Designing a minibinder against a Eubacteriales resolvase/invertase-type recombinase

The target is a resolvase/invertase-type recombinase catalytic domain-containing protein from Eubacteriales, or possibly one domain of it.

Target sequence: MDQQKITILYCRLSNEDALDGESNSIANQRSILTKYAAERGFTNIRVLVDDGYTGTNFNRPGVQEGLSLVEQGLVGTWIVKDMSRFGRDYLQVGRYTEIVFPSYDVRFIAVNDGVDSERGDNDFTPFRNLFKNTRHLGGVNC

Starting binder: SGPFFRILMTIFRKARAQGNRRTAEATLELLQFQLENEPLSPEDRREVERGIREVEEALRRMQ

Predicted complex (target, then binder):
């Protein structure tokens, strides 16, 4: 079972992200992630997509399906293009990925951010210094 | 509630059993985030609120 654990490739695009052009499109995210996985020998691929969904909460069917698989112990690796594809609030994403994925032995990778939880120095910066991070609620809307 | 809530409560209960205050505090923050940001049915909201109270009580005892 462990040798056949699922590698999730997760894509998300909000309606507002779609206005920013092709570089964020689901097709482009999928292409980047499948190439990354193939080049590094990840197998048992499961692509999950939330098209037209905000990253401000986890009420998204694709991410919920992925989390259900994590809860069942079926996931070995979860890969996104960058941290914002998983969630808009990087403090919450950092806390989630630092607590949830290690607790279920899930390797987390954000390709374009250079994040890989298996590198041995993967304490996410947002979690180390919570009181120093001030979120500005009037910033970017998704 | 969905898998997000169930995962957090599982992690919390293990953290409580291990005396891991930092992980229990992190689960509280994530549960509060869920309550504030997820569109929850009335039943799911009550469930998350009960979970939050359970975690808060445990944190008081871990002083």
């Amino acid at each position: 079972m462990d040798q056949q654990k699922i590698t999730i490739l997760y894509c998300r695009l909000s309606n507002e992200d779609a206005l920013d052009g092709e570089s964020n499109s689901i097709a482009n995210q999928r292409s980047i992630l499948t190439k990354y996985a193939a080049e590094r020998g990840f197998t048992n691929i499961r692509v999950l997509v939330d098209d037209g969904y905000t990253g401000t909460n986890f009420n998204r069917p694709g991410v919920q399906e992925g989390l259900s698989l994590v809860e069942q112990g079926l996931v070995g690796t979860w890969i996104v293009k960058d941290m914002s594809r998983f969630g808009r609030d990087y403090l919450q994403v950092g806390r989630y990925t630092e607590i949830v994925f290690p607790s279920y032995d899930v390797r987390f990778i954000a390709v374009n951010d250079g994040v890989d939880s298996e590198r041995g120095d993967n304490d996410f910066t947002p979690f180390r210094n919570l009181f120093k991070n001030t979120r500005h609620l009037g910033g970017v809307n998704c | 509630s969905g898998p997000f809530f169930r995962i957090l409560m599982t992690i919390f209960r293990k953290a409580r059993a291990q005396g891991n205050r930092r992980t229990a505090e992190a689960t509280l923050e994530l549960l509060q985030f869920q309550l504030e940001n997820e569109p929850l049915s009335p039943e799911d909201r009550r469930e998350v609120e009960r979970g939050i109270r359970e975690v808060e009580e445990a944190l008081r005892r871990m002083q």

All structures and rankings here come from computed predictions, not from measurements.

Q: The baseline, or best design so far, is initially the starting binder. In its first helix, P3 rests against target Q64, L67 and S68, and R6 forms a salt bridge with target E71. What does P3→H/R6→Y do?

A: The mutant ranks far worse and is dropped. It cannot be placed reliably on the target, so any reason is an inference: tyrosine cannot replace the charge pair, and histidine may not fit where compact proline sits.

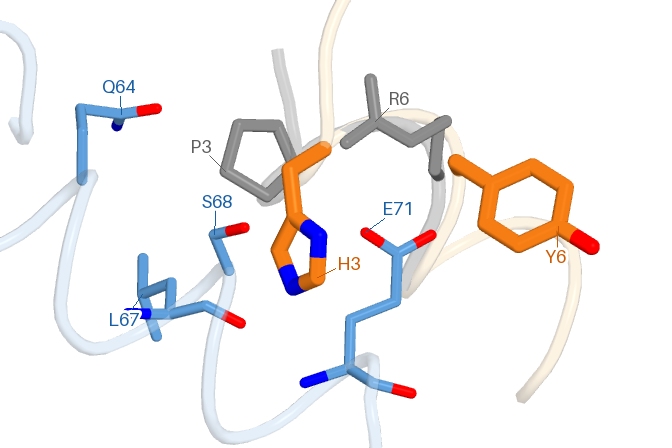
P3→H/R6→Y is overlaid on the baseline pose, with old side chains in gray, new ones in orange, and target Q64, L67, S68 and E71 in blue. These views use one predicted model apiece and draw its polar contacts as dashes; the text counts only contacts that most of the models share.

Q: Binder I11, in helix 1, sits among target I99, V100, S103 and Y104, while F33, in helix 2, meets target Q92. How does I11→Y/F33→Q fare?

A: It is a much poorer predicted binder, with no dependable pose. Tyrosine may crowd a largely hydrophobic patch, and glutamine gives up the ring's broad packing surface. Either could be responsible.

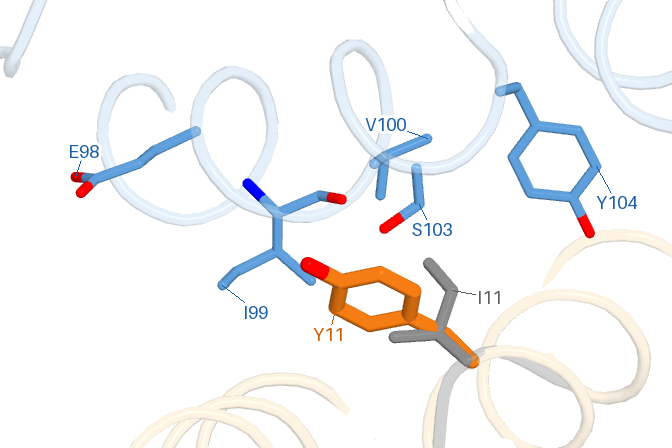
I11→Y is overlaid on the baseline pose near target I99, V100, S103 and Y104.

Q: In binder helix 2, A26 touches target I99, and L30 lies against target R95 and Y96. What follows from A26→R/L30→Q?

A: The pair is predicted to be harmful, and the binder's placement becomes uncertain. Both substitutions put polar groups where nonpolar ones were packed, which is probably costly.

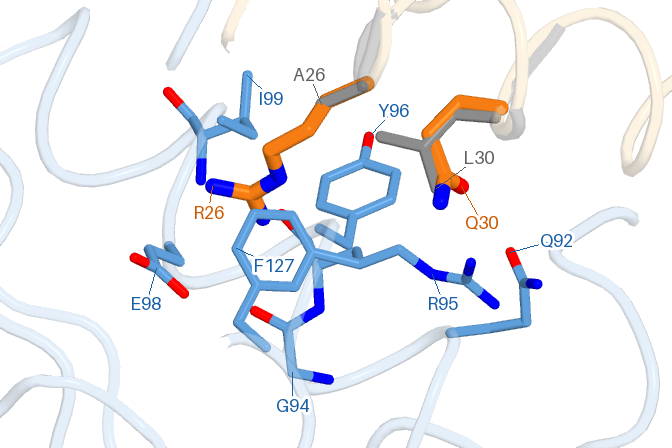
A26→R/L30→Q is shown on the baseline pose with target R95, Y96 and I99.

Q: Binder P39, in the loop after helix 2, contacts target N59. What if it changes along with the leucine on target R95 and Y96, in L30→R/P39→H?

A: This is predicted to diminish binding greatly, and no reliable complex emerges. The new arginine may be repelled by target R95, and losing proline may loosen the loop.

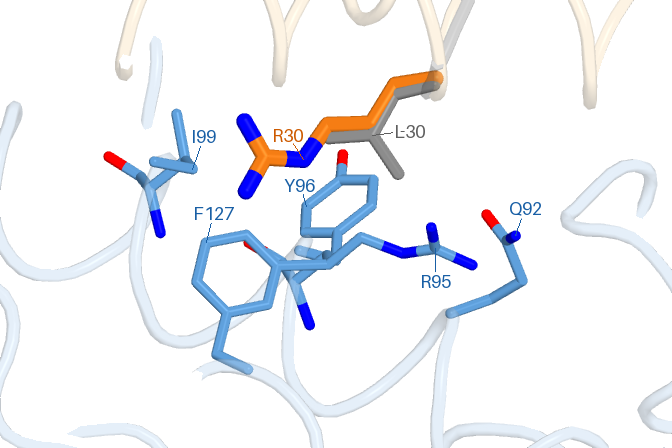
L30→R is placed on the baseline pose beside target Q92, R95 and Y96.

Q: Binder I7 reaches from helix 1 to target L67, E71, V100 and Y104. How does I7→N/L30→T rank, given that it also replaces the leucine on target R95 and Y96?

A: It ranks far worse, without a trustworthy pose. Each helix trades a hydrophobic side chain for a smaller, polar one, likely weakening the packing in two places.

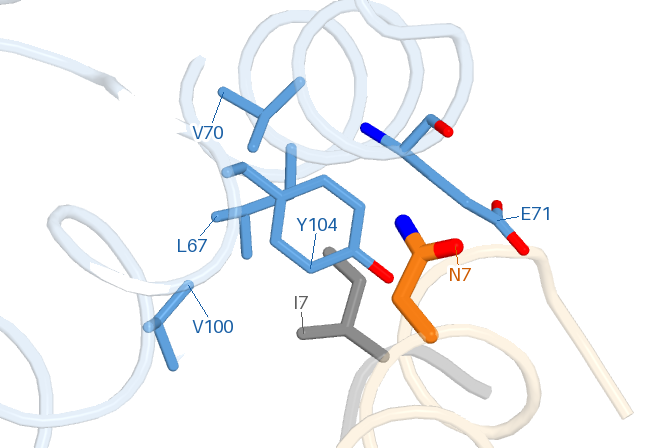
I7→N appears on the baseline pose among target L67, E71, V100 and Y104.

Q: What about P3→Y/I11→Q, which alters the binder's proline on target Q64, L67 and S68 and its isoleucine on target I99, V100, S103 and Y104?

A: The combination is predicted to be strongly deleterious. Its contacts cannot be read with confidence, but tyrosine may be too bulky for position 3, and glutamine too polar for position 11.

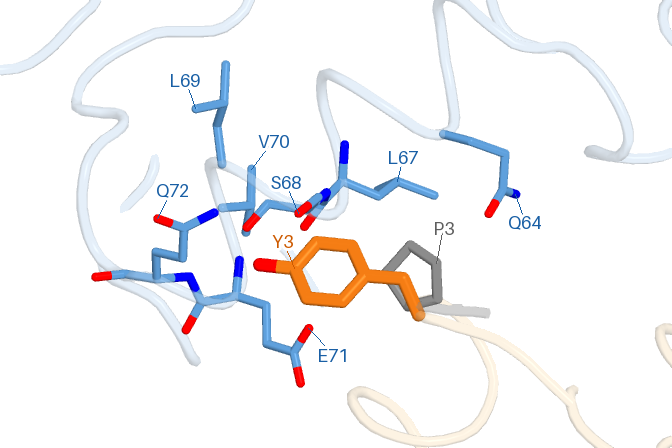
P3→Y is overlaid on the baseline pose by target Q64, L67 and S68.

Q: Binder T10, in helix 1, only grazes target Y104, and A26 lies on target I99. What comes of making both more hydrophobic with T10→V/A26→L?

A: The result is a far poorer predicted binder with no settled placement. Valine is about the size of threonine, so crowding by leucine at position 26 is a plausible cause, though it is not tested alone.

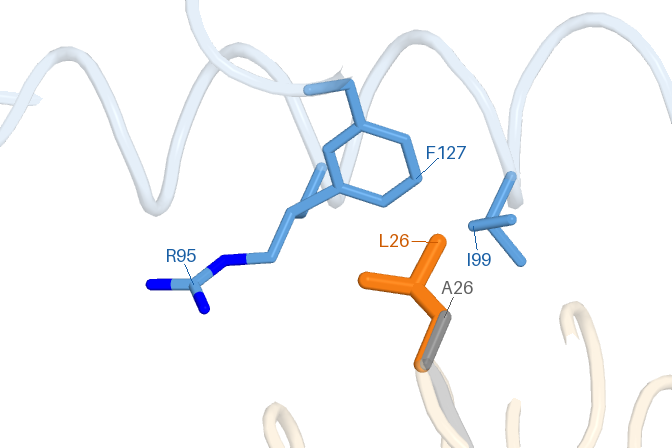
A26→L is drawn on the baseline pose with target R95, I99 and F127.

Q: Binder E29, in helix 2, makes a salt bridge with target R95. What happens in I11→L/E29→Y, which also reshapes the side chain facing target I99, V100, S103 and Y104?

A: Predicted binding is sharply diminished, and the pose is uncertain. The lost charge pair may explain it, or position 11 may need isoleucine's particular branching.

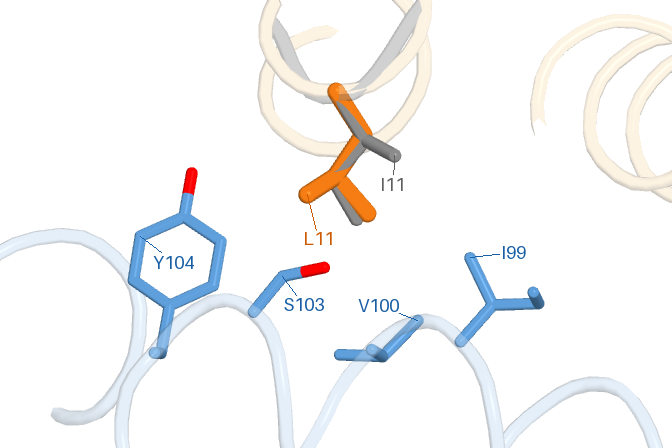
I11→L is set on the baseline pose against target I99, V100, S103 and Y104.

Q: Binder loop residue E38 lies against target N57 and F58 and hydrogen-bonds to the backbone of target F58 and N59. Binder L30 still meets target R95 and Y96. How does L30→M/E38→F do?

A: It ranks worse and gives no reliable pose. Methionine is a fairly conservative replacement, whereas phenylalanine cannot accept glutamate's hydrogen bonds, making the loop substitution the likelier cause.

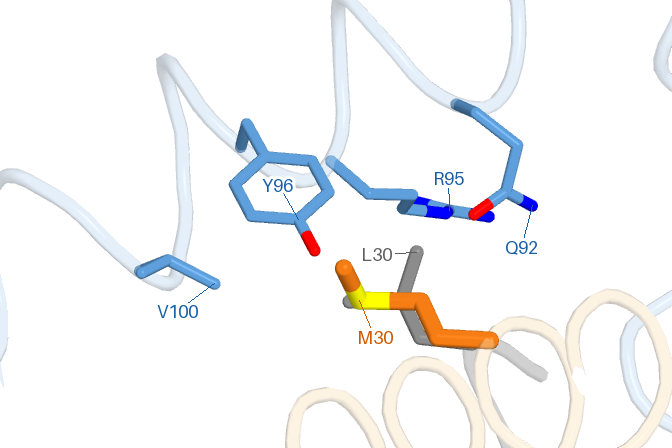
L30→M is shown with target Q92, R95, Y96 and V100.

Q: Binder F4, in helix 1, nestles among target F58, L67 and Y96, while R6 pairs with target E71. What is the effect of F4→R/R6→Q?

A: It is predicted to be very harmful, leaving the placement unresolved. The mutant probably suffers from putting a charge in a hydrophobic cluster while removing one from a salt bridge.

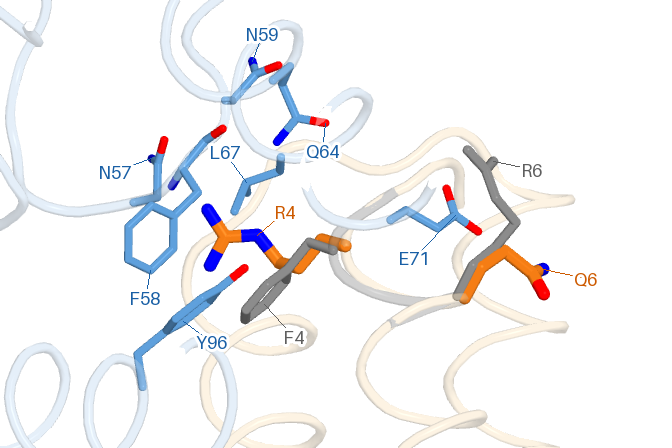
F4→R/R6→Q is overlaid on the baseline pose near target F58, L67, E71 and Y96.

Q: The baseline is still the starting binder. Its F4 contacts target F58, L67 and Y96, and its E36, in helix 2, has no consistent target partner. How does F4→I/E36→R compare?

A: It is a far better predicted binder and becomes the baseline. I4 keeps target F58 and L67 but leaves Y96, and R36 makes no lasting contact. A smaller hydrophobic side chain may seat helix 1 more comfortably, although the charge reversal could contribute indirectly.

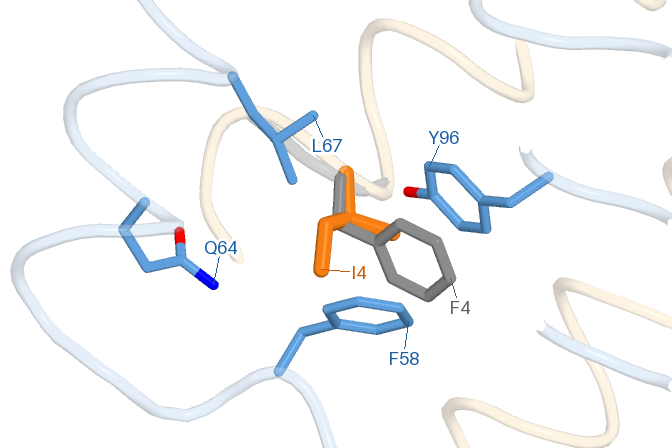
F4→I is shown among target F58, Q64, L67 and Y96.

Q: On this baseline, what does L30→H/E38→Y do? It replaces the leucine on target R95 and Y96 and the glutamate bonded to the backbone of target F58 and N59.

A: It ranks far worse and is discarded, with no convincing pose. Histidine may be too polar for its site, and tyrosine is unlikely to reproduce a carboxylate's backbone hydrogen bonds.

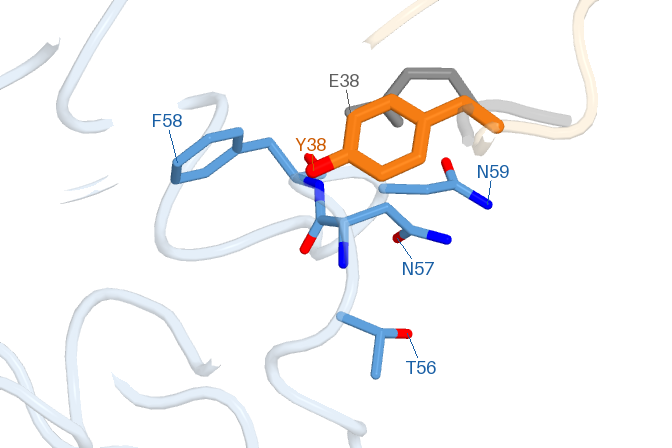
E38→Y is laid on the baseline pose beside target N57, F58 and N59.

Q: With binder L30 on target R95 and Y96, and P39 on target N59, what is predicted for L30→V/P39→K?

A: The prediction is strongly deleterious. V30 still touches target R95 and Y96, and binder I4 gains Y96. However, K39 only brushes target N59, and binder E38 loses its hydrogen bond to that residue's backbone. Proline may hold the loop in shape for E38, and the shorter valine may fill its site less well.

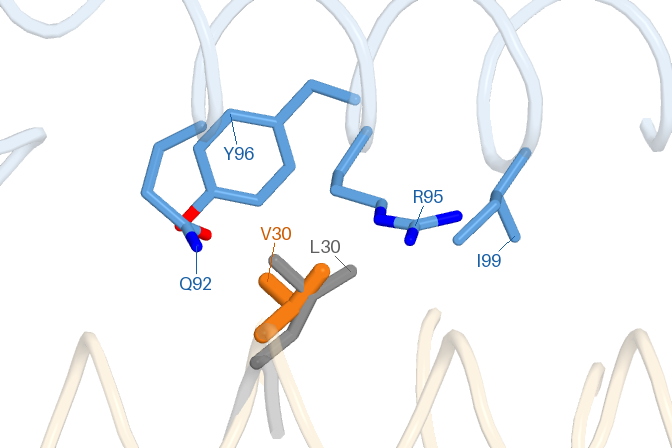
L30→V is shown with target Q92, R95, Y96 and I99.

Q: Binder I4 contacts target F58 and L67, and L30 contacts target R95 and Y96. Where does I4→L/L30→H rank?

A: It ranks far worse than the baseline. The binder docks differently: L4 now lies on target R95 and Y96, with a backbone hydrogen bond to Y96, while H30 makes a backbone hydrogen bond to target R95 and touches I99 and F127. These new contacts probably reflect loss of the earlier fit, which either substitution could cause.

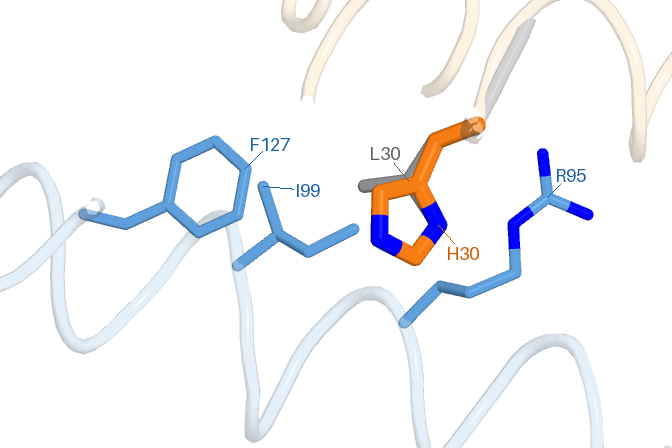
L30→H is shown near target R95, I99 and F127, with the old binder overlaid on the new pose.

Q: Binder L8, in helix 1, scarcely reaches target V100, and E38 bonds to the backbone of target F58 and N59. What does L8→V/E38→H bring?

A: It yields a much poorer predicted binder that cannot be placed with confidence. Again a ring replaces glutamate, likely costing hydrogen bonds. Valine, which suits helices less well than leucine, may also unsettle the binder's fold.

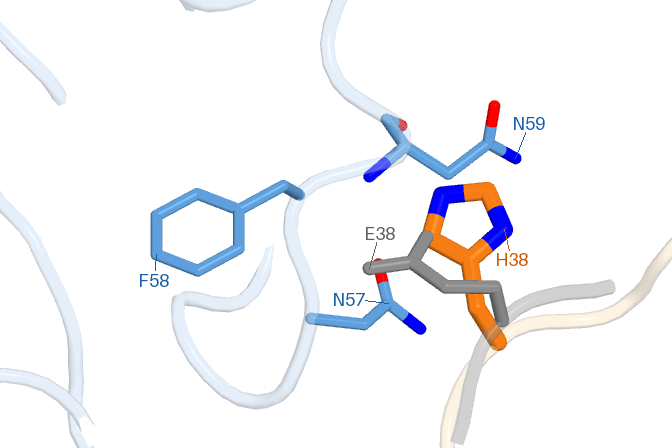
E38→H is overlaid on the baseline pose at target N57, F58 and N59.

Q: In binder helix 2, T23 lightly touches target I99, and T27 has no regular target contact. How does T23→I/T27→I fare?

A: The pair is predicted to be beneficial and joins the baseline. I23 packs against target I99 and F127, while I27 still lacks a steady partner. Binder I7 loses target V100, and binder I11 and A26 lose target I99. The new packing may outweigh these losses, or replacing the threonines may stabilize the helix.

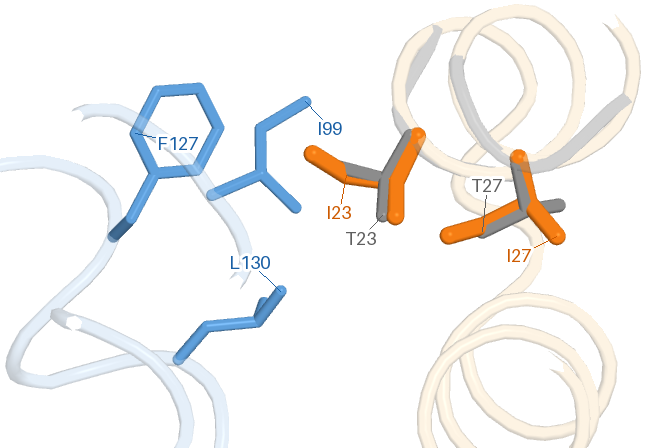
T23→I/T27→I is shown by target I99, F127 and L130, with the old binder overlaid on the new pose.

Q: Binder I23 now rests on target I99 and F127, and L30 on target Q92, R95 and Y96. What does I23→E/L30→F do?

A: It is predicted to boost binding and becomes the baseline. The pose shifts, with F30 against target R95, Y96 and V100, and E23 only skimming target I99, S103 and F131. Binder I4 trades target F58 and L67 for Y96, and target V100 passes from binder I11 to I7. A large nonpolar ring may fill the site at position 30 better, though neither substitution is isolated. Evidently a design can rank well without a hydrophobic residue at 23.

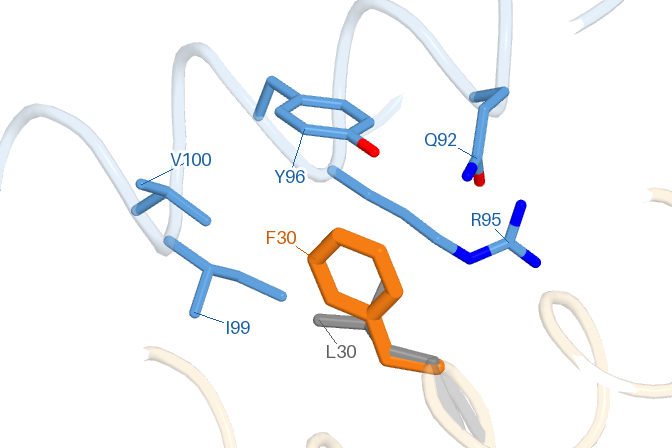
L30→F is shown among target R95, Y96 and V100, with the old binder overlaid on the new pose.

This mutant is the best design overall. It carries F4→I/T23→E/T27→I/L30→F/E36→R, ranks far better than the start and has a confidently predicted interface.

Final binder: SGPIFRILMTIFRKARAQGNRREAEAILEFLQFQLRNEPLSPEDRREVERGIREVEEALRRMQ

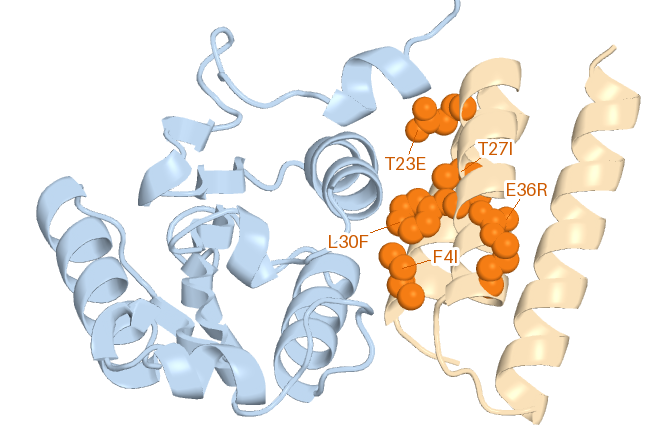
The final complex shows the target in pale blue, the binder in pale orange, and side chains that differ from the start as orange spheres.

The predictions favor a binder that covers target L67, Y96, V100 and Y104 with well-fitted nonpolar side chains: isoleucine at binder positions 4, 7 and 11, phenylalanine at 30 and compact proline at 3. Around them, the favored design pairs R6 with target E71 and bonds E38 to the backbone of target F58 and N59, with P39 probably bracing the loop. Binder F33 packs against target Q92 and Q34 hydrogen-bonds to it, while binder R22 and A26 meet target N133 and F131, respectively.

The predictions disfavor polar or charged residues at binder positions 4, 7, 11 and 30, aromatic rings at 3, 11 and 38, bulk at 26, and loss of R6 or P39. Hydrophobicity alone does not appear sufficient, since mutants with leucine at 4 or 11, or valine or methionine at 30, also rank worse. Every mutant changes two residues, so each of these preferences remains an inference.